The target is the serine/threonine-protein phosphatase 7 long form homolog from *Asparagus officinalis*, possibly a single domain of it.

Target sequence: MIEHSQSHSAWVIEDERVLLLIAQAGFRPCSTIRYIRLDWPLITALIERRRPETNTFHMHIGECTITLQDVAVILGLRIDGPAVTGTDDHSWPEVCARLLGQVPDLRSGAMKLSWLRQTFQSDIPEDASIETLQFHARAYILHMIGCVLFPDASKTLVHARWLPLLEDFGVCGALSWGSAVLAYLYRELSRVSLMQNKEFKGCCTLIQIWSWERIHIGRPTLLMHRDLEGQYPLAYRYNV

Starting minibinder: SLSNYVRTQTNNLTADQLKTFAAMLKEFREDDPDYEILGVVLQVLEDGTARLKVEYIKKVGGKETEKTVTLTKKP

Modelled complex:
């Protein structure tokens, strides 16, 4: 029933110091997106109409696609600037110690999303060090990455490889995270459209809102969230 | 859409400096509560001046407009 409950139903950041770091990293608008009820039959139907050769959906009205501008408007993520590129030669326990201040149980470099929330969803002391505030901000952003933006098939784990990108919040905020989300989504759409075993690993929030706003398929007619027109990012209008 | 901005030395902020930025943003919100933050740039100048650039969306009567403001506070 609830597919993204870990990212928006249980973890709210109220500490203004941490919120400022999240904003500097470029994730403040995206962080306001908590829960979107996913219409899996609709998402499945869109996947079945996917044309991987052109990265489009074949609809009755023609070929359509999700654009970078759609990502910027829907998710509130930056779509220009340097590409998000990772490195893969780290000791992941050492990265976690340095950038989270704690080392979780790692499964091939991935940690449980539940561990992140349980560990960092606590009141932050008024006299917390800057390092502690940074740990909390990184943990929250990493949780959002794993729950919403770049989920794995199980939606329970997130890889530590994202953490080096979150080391310097100003540098992080200059990166084109919106482009990365779209690229990841397109890769997964192509993969599942060509394969029978479909454990979809993309930002379903993006597909869902795009289908409602751009191609007008499945848009809820009685959602009270329509009364929030004008709210940014666009996905916020559909929070449950 | 988000604007292009980059801040160097963001990892050099102290906890007290971050509190200063939070207070500056709180005062801004109290003066103009109907906005949503897109992003911020946090800078401490050579003379200690805190400079907070806020990029935001202002909603007035259902109309959304992107705006930028720079807030400063001397040490």

All structures and effects on binding described here are a model's predictions, presumably reasonable but not measured.

## Thr8 to Gly

The first mutant changes Thr8 to Gly in a binder loop, where threonine has no steady target contact. It ranks far lower than the starting design, which remains the baseline. No reliable bound structure emerges. Lost contacts cannot explain this, but glycine may make the loop too flexible.

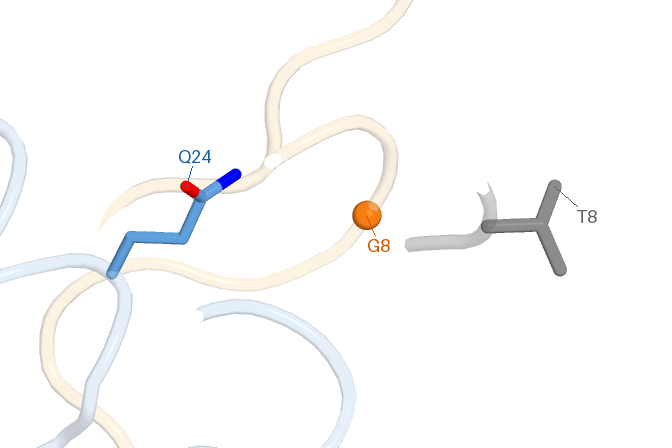
Thr8 to Gly near target Gln24, with the old side chain gray, the new one orange and target residues blue. The close-ups each come from a single predicted structure, whose polar contacts are dashed; a bond that most other predictions lack is treated as absent in the text.

## Arg7 to Leu

The neighbouring Arg7, which grazes target Gly170 and Val171, is changed to Leu. The modelled interface deteriorates. Leucine finds no lasting partner and the binder shifts: its Val6 meets target Ala23, while its Lys19 and Leu38 leave target Arg17 and Tyr232. Arginine may help position the binder despite its light contact.

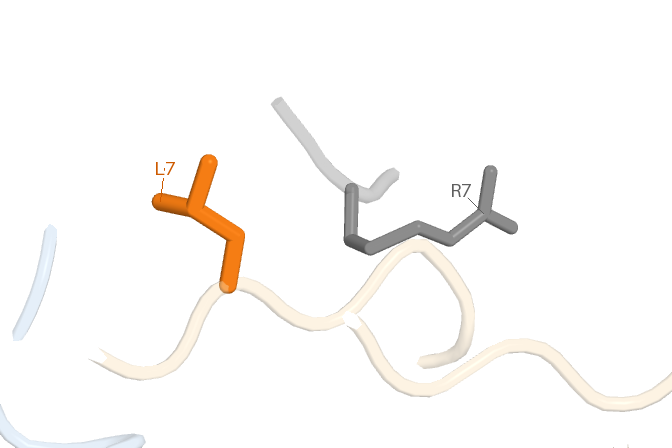
Arg7 to Leu, with no target residue near enough to draw.

## Arg7 to Leu and Thr10 to Ser

This mutant combines Arg7 to Leu with Thr10 to Ser. In the baseline, Thr10 rests against target Gln24 and hydrogen-bonds to the backbone of target Gly170. The pair ranks worse. Neither new residue holds a contact, and the binder shifts with the same losses as before, although its Val6 and Thr8 reach target Gln24. The resemblance suggests that Leu7 could account for the decline.

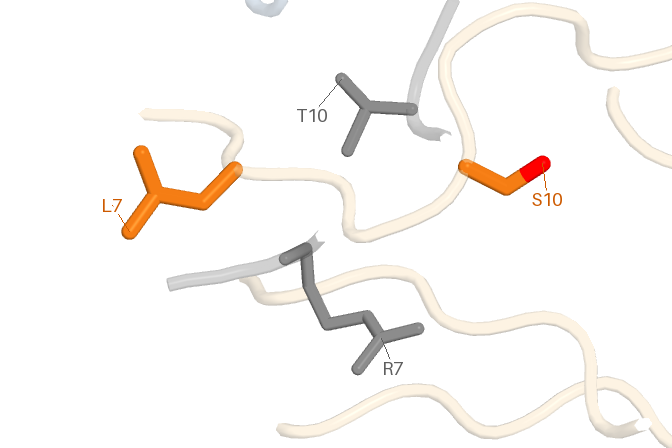
Thr10 to Ser and Arg7 to Leu, with no target residue within drawing range.

## Gly39 to Met

Gly39, in the binder's first strand, lightly brushes target Ala23 and is replaced by Met. The mutant ranks below the baseline, and its placement becomes uncertain. A long side chain may not fit where the strand passes the target helix.

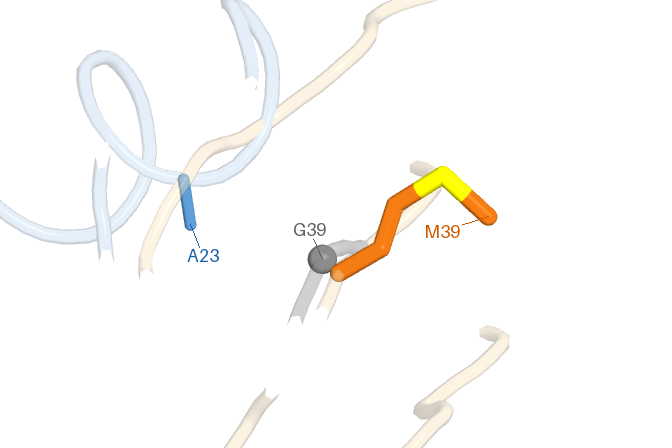
Gly39 to Met beside target Ala23.

## Leu38 to Arg

On the same strand, Leu38 lies against target Tyr232 and is changed to Arg. This mutant also ranks lower, with no dependable binding arrangement. A charged side chain is perhaps a poor substitute for the hydrophobic contact with the ring.

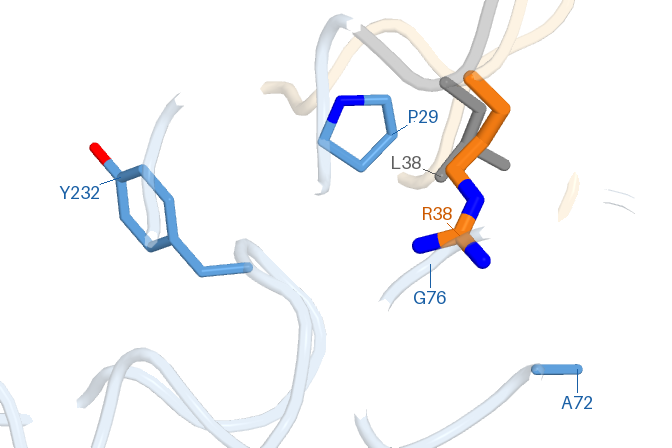
Leu38 to Arg, with target Pro29 and Tyr232 among its neighbours.

## Asn11 to Phe

The substitution Asn11 to Phe alters a binder loop residue that sits against target Asp168. The modelled interface deteriorates sharply, leaving the binder without a convincing position. A bulky, nonpolar ring probably suits this acidic target loop less well than a compact amide does.

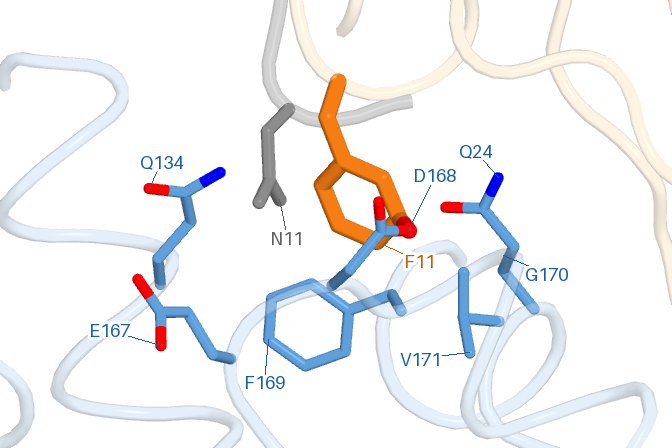
Asn11 to Phe near target Gln24 and the stretch from Glu167 to Val171.

## Arg7 to Gln and Lys19 to Arg

Here Arg7, at the edge of target Gly170 and Val171, becomes Gln, and Lys19 in the binder's helix becomes Arg. Lys19 forms a salt bridge and a backbone hydrogen bond with target Glu126, and leans on the like-charged target Arg17. The mutant ranks worse and cannot be placed with confidence. Losing Arg7 may again matter, or the larger Arg19 may crowd target Arg17; the two effects cannot be separated.

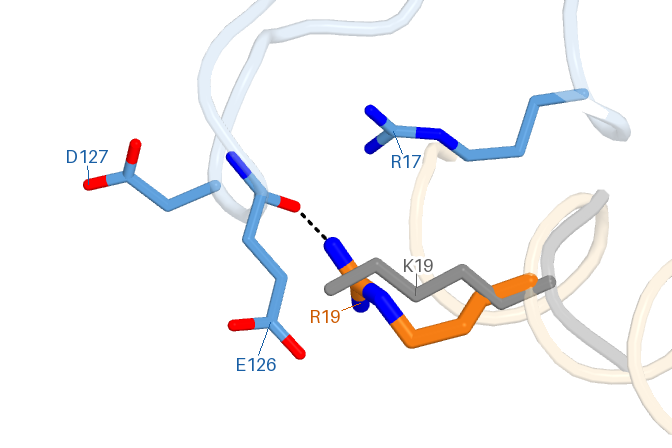
Lys19 to Arg near target Arg17, Glu126 and Asp127.

## Thr10 to His and Arg29 to Glu

Thr10, which contacts target Gln24 and Gly170, is changed to His, together with Arg29 to Glu in the binder's helix. Arg29 lies near the positive charge of target Arg28. The result ranks far lower, and no clear complex is predicted. Although the charge reversal should relieve repulsion, histidine may be too large for the loop. Either substitution could be responsible.

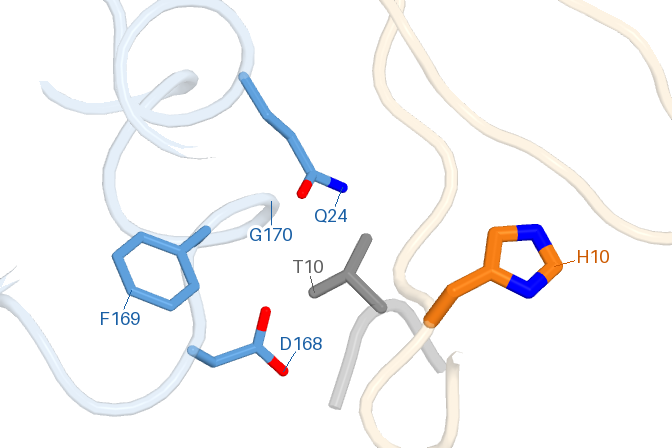
Thr10 to His near target Gln24, Asp168, Phe169 and Gly170.

## Val40 to Ala and Glu66 to Arg

This mutant carries Val40 to Ala and Glu66 to Arg. Val40, on the binder's first strand, presses against target Leu20, Ala23 and Gln24, whereas Glu66, on the third, has no regular partner. The modelled interface improves greatly, and both substitutions enter the baseline.

The binder settles into a different position, with Ala40 only skimming the valine's partners. Arg66 lies along target Gln231 and hydrogen-bonds to the backbone of target Gly230 and Gln231. Binder Asn11 gains a backbone hydrogen bond to target Gln24, and binder Asn12 engages target Asp168 and Phe169. The like-charge pairings of binder Lys19 and Arg29 disappear. Alanine may allow the repositioning while arginine secures it, but neither is tested alone.

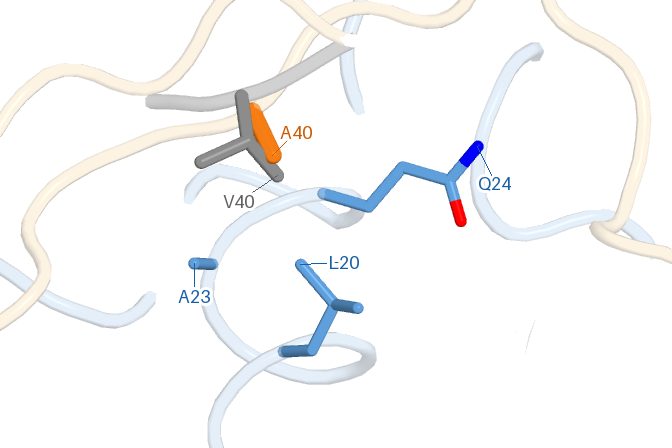
Val40 to Ala facing target Leu20, Ala23 and Gln24.

## Thr10 to Ser

In the new baseline, binder Thr10 makes only glancing contact with target Asp168. Changing it to Ser gives a mutant that ranks higher and becomes the baseline. Serine hydrogen-bonds to Asp168, and binder Ala40 now rests on target Gln24. Removing the methyl group probably frees the hydroxyl to reach the aspartate. The earlier mutant containing Ser10 also carried Leu7 and sat differently, so the benefit appears to depend on context.

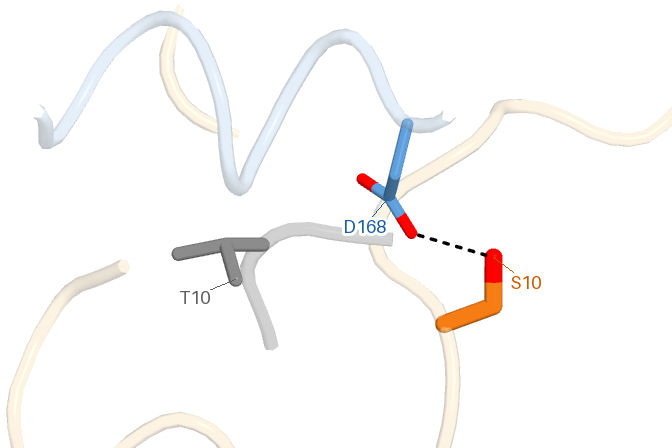
Thr10 to Ser beside target Asp168.

## Asn12 to His and Leu25 to Gln

Two binder residues change together, Asn12 to His and Leu25 to Gln. Asn12 touches target Asp168 and hydrogen-bonds to the backbone of target Glu167 and Phe169, while the helical Leu25 contacts target Leu20. The mutant ranks much worse, with no trustworthy bound structure. Histidine may fail to reproduce the amide's bonds, and glutamine makes a hydrophobic contact polar; either could suffice.

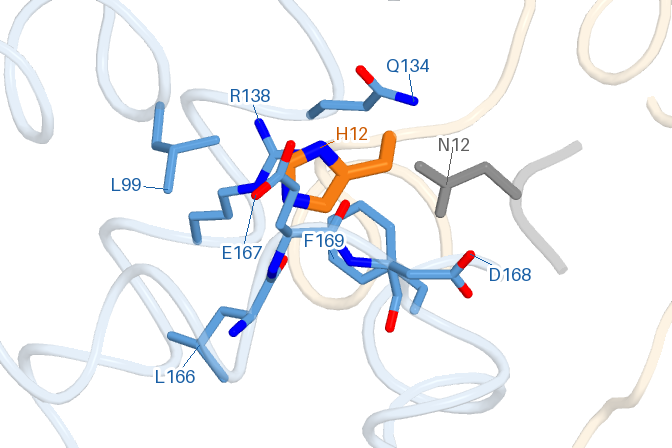
Asn12 to His near target Glu167, Asp168 and Phe169.

## Leu18 to Tyr

Leu18 in the binder's helix nestles among target Arg17, Leu20, Leu21 and Ile130. With Tyr in its place, the modelled interface deteriorates severely and the binder's position is unresolved. This largely hydrophobic site probably cannot accommodate the longer, rigid ring and its hydroxyl.

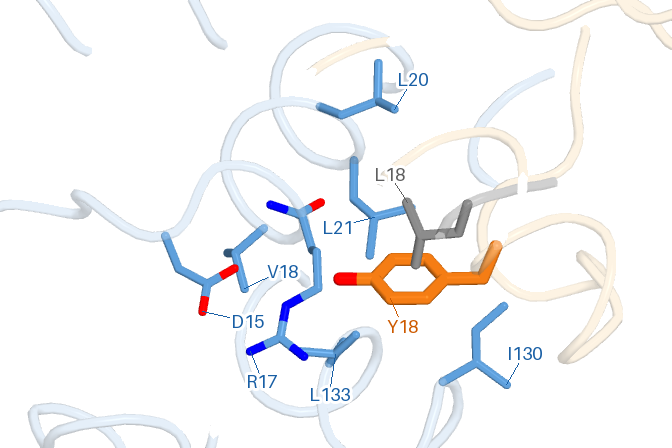
Leu18 to Tyr among target Arg17, Leu20, Leu21 and Ile130.

## Leu13 to Ala

Leu13, a binder loop residue in contact with target Leu20, is shortened to Ala. The mutant ranks far below the baseline and yields no well-defined complex. Alanine presumably leaves a gap in the hydrophobic cluster around Leu20.

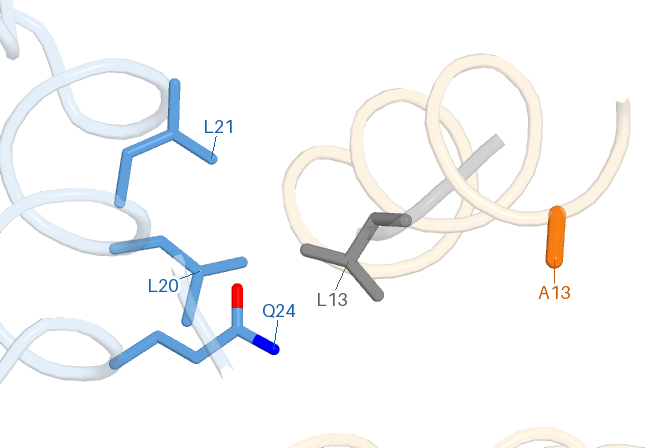
Leu13 to Ala near target Leu20, Leu21 and Gln24.

## Ser10 to Gln

Binder Ser10, hydrogen-bonded to target Asp168, is changed to Gln. The mutant ranks far lower. Glutamine keeps no steady contact, binder Asn11 loses its backbone hydrogen bond to Asp168, and binder Ala40 separates from target Gln24. Polarity alone seems insufficient here: the side chain probably also has to be short.

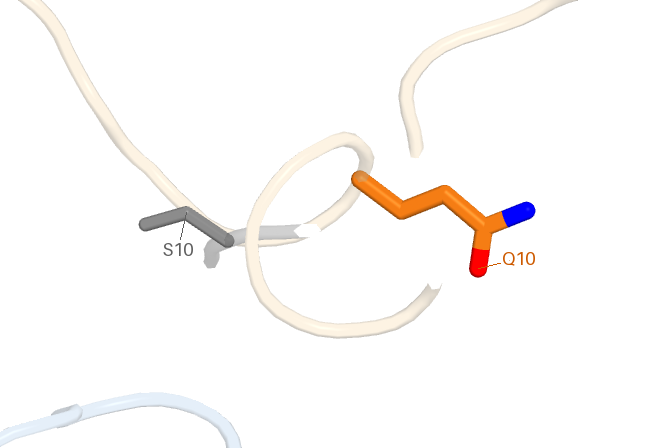
Ser10 to Gln, with no target residue close enough to show.

## Ala22 to Asn

Ala22, on the binder's helix, sits against target Arg17 and is replaced by Asn. The modelled interface deteriorates markedly, and no confident placement remains. Asparagine may crowd this contact, and it is also less suited to a helix than alanine.

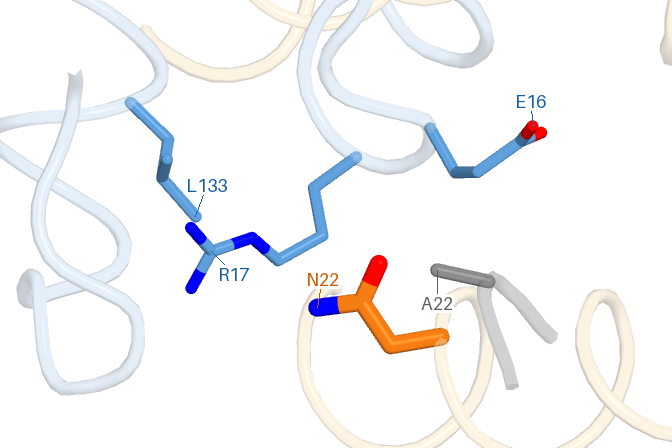
Ala22 to Asn near target Glu16, Arg17 and Leu133.

## What the predictions favor

The best design carries Thr10 to Ser, Val40 to Ala and Glu66 to Arg. It ranks far higher than the starting design, and its interface is predicted with confidence.

Final minibinder: SLSNYVRTQSNNLTADQLKTFAAMLKEFREDDPDYEILGAVLQVLEDGTARLKVEYIKKVGGKETRKTVTLTKKP

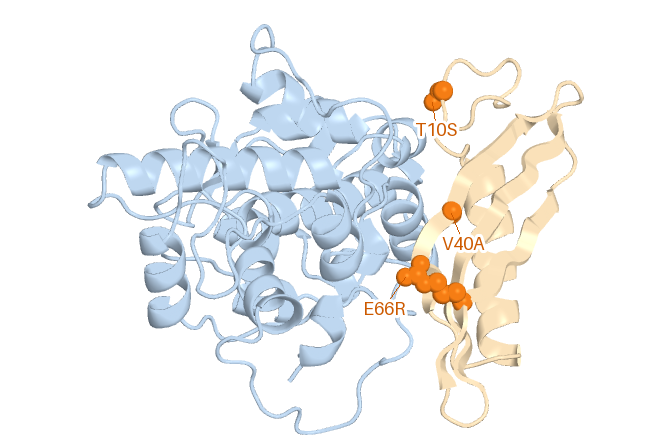
The final complex, with the target pale blue, the binder pale orange and the substituted side chains as orange spheres.

The predictions favor a hydrophobic centre around target Leu20, supplied by binder Leu13, Leu18, Leu25, Ile37 and Leu52. Leucine is preferred to alanine at position 13 and to tyrosine at 18, and alanine to asparagine at 22. At the target's Glu167 to Gly170 stretch, they favor compact polar residues: binder Ser10, Asn11 and Asn12. Binder Ala40 against target Gln24 and binder Arg66 at the backbone of target Gln231 are supported as a pair. The final model also has salt bridges from binder Arg29 to target Glu16 and from binder Glu36 to target Arg28.

Judging by these computed outcomes, a binder should avoid bulky side chains at positions 10, 11, 18 and 22. Results from the starting design also argue against glycine at 8, methionine at 39, arginine at 38 and the replacement of Arg7.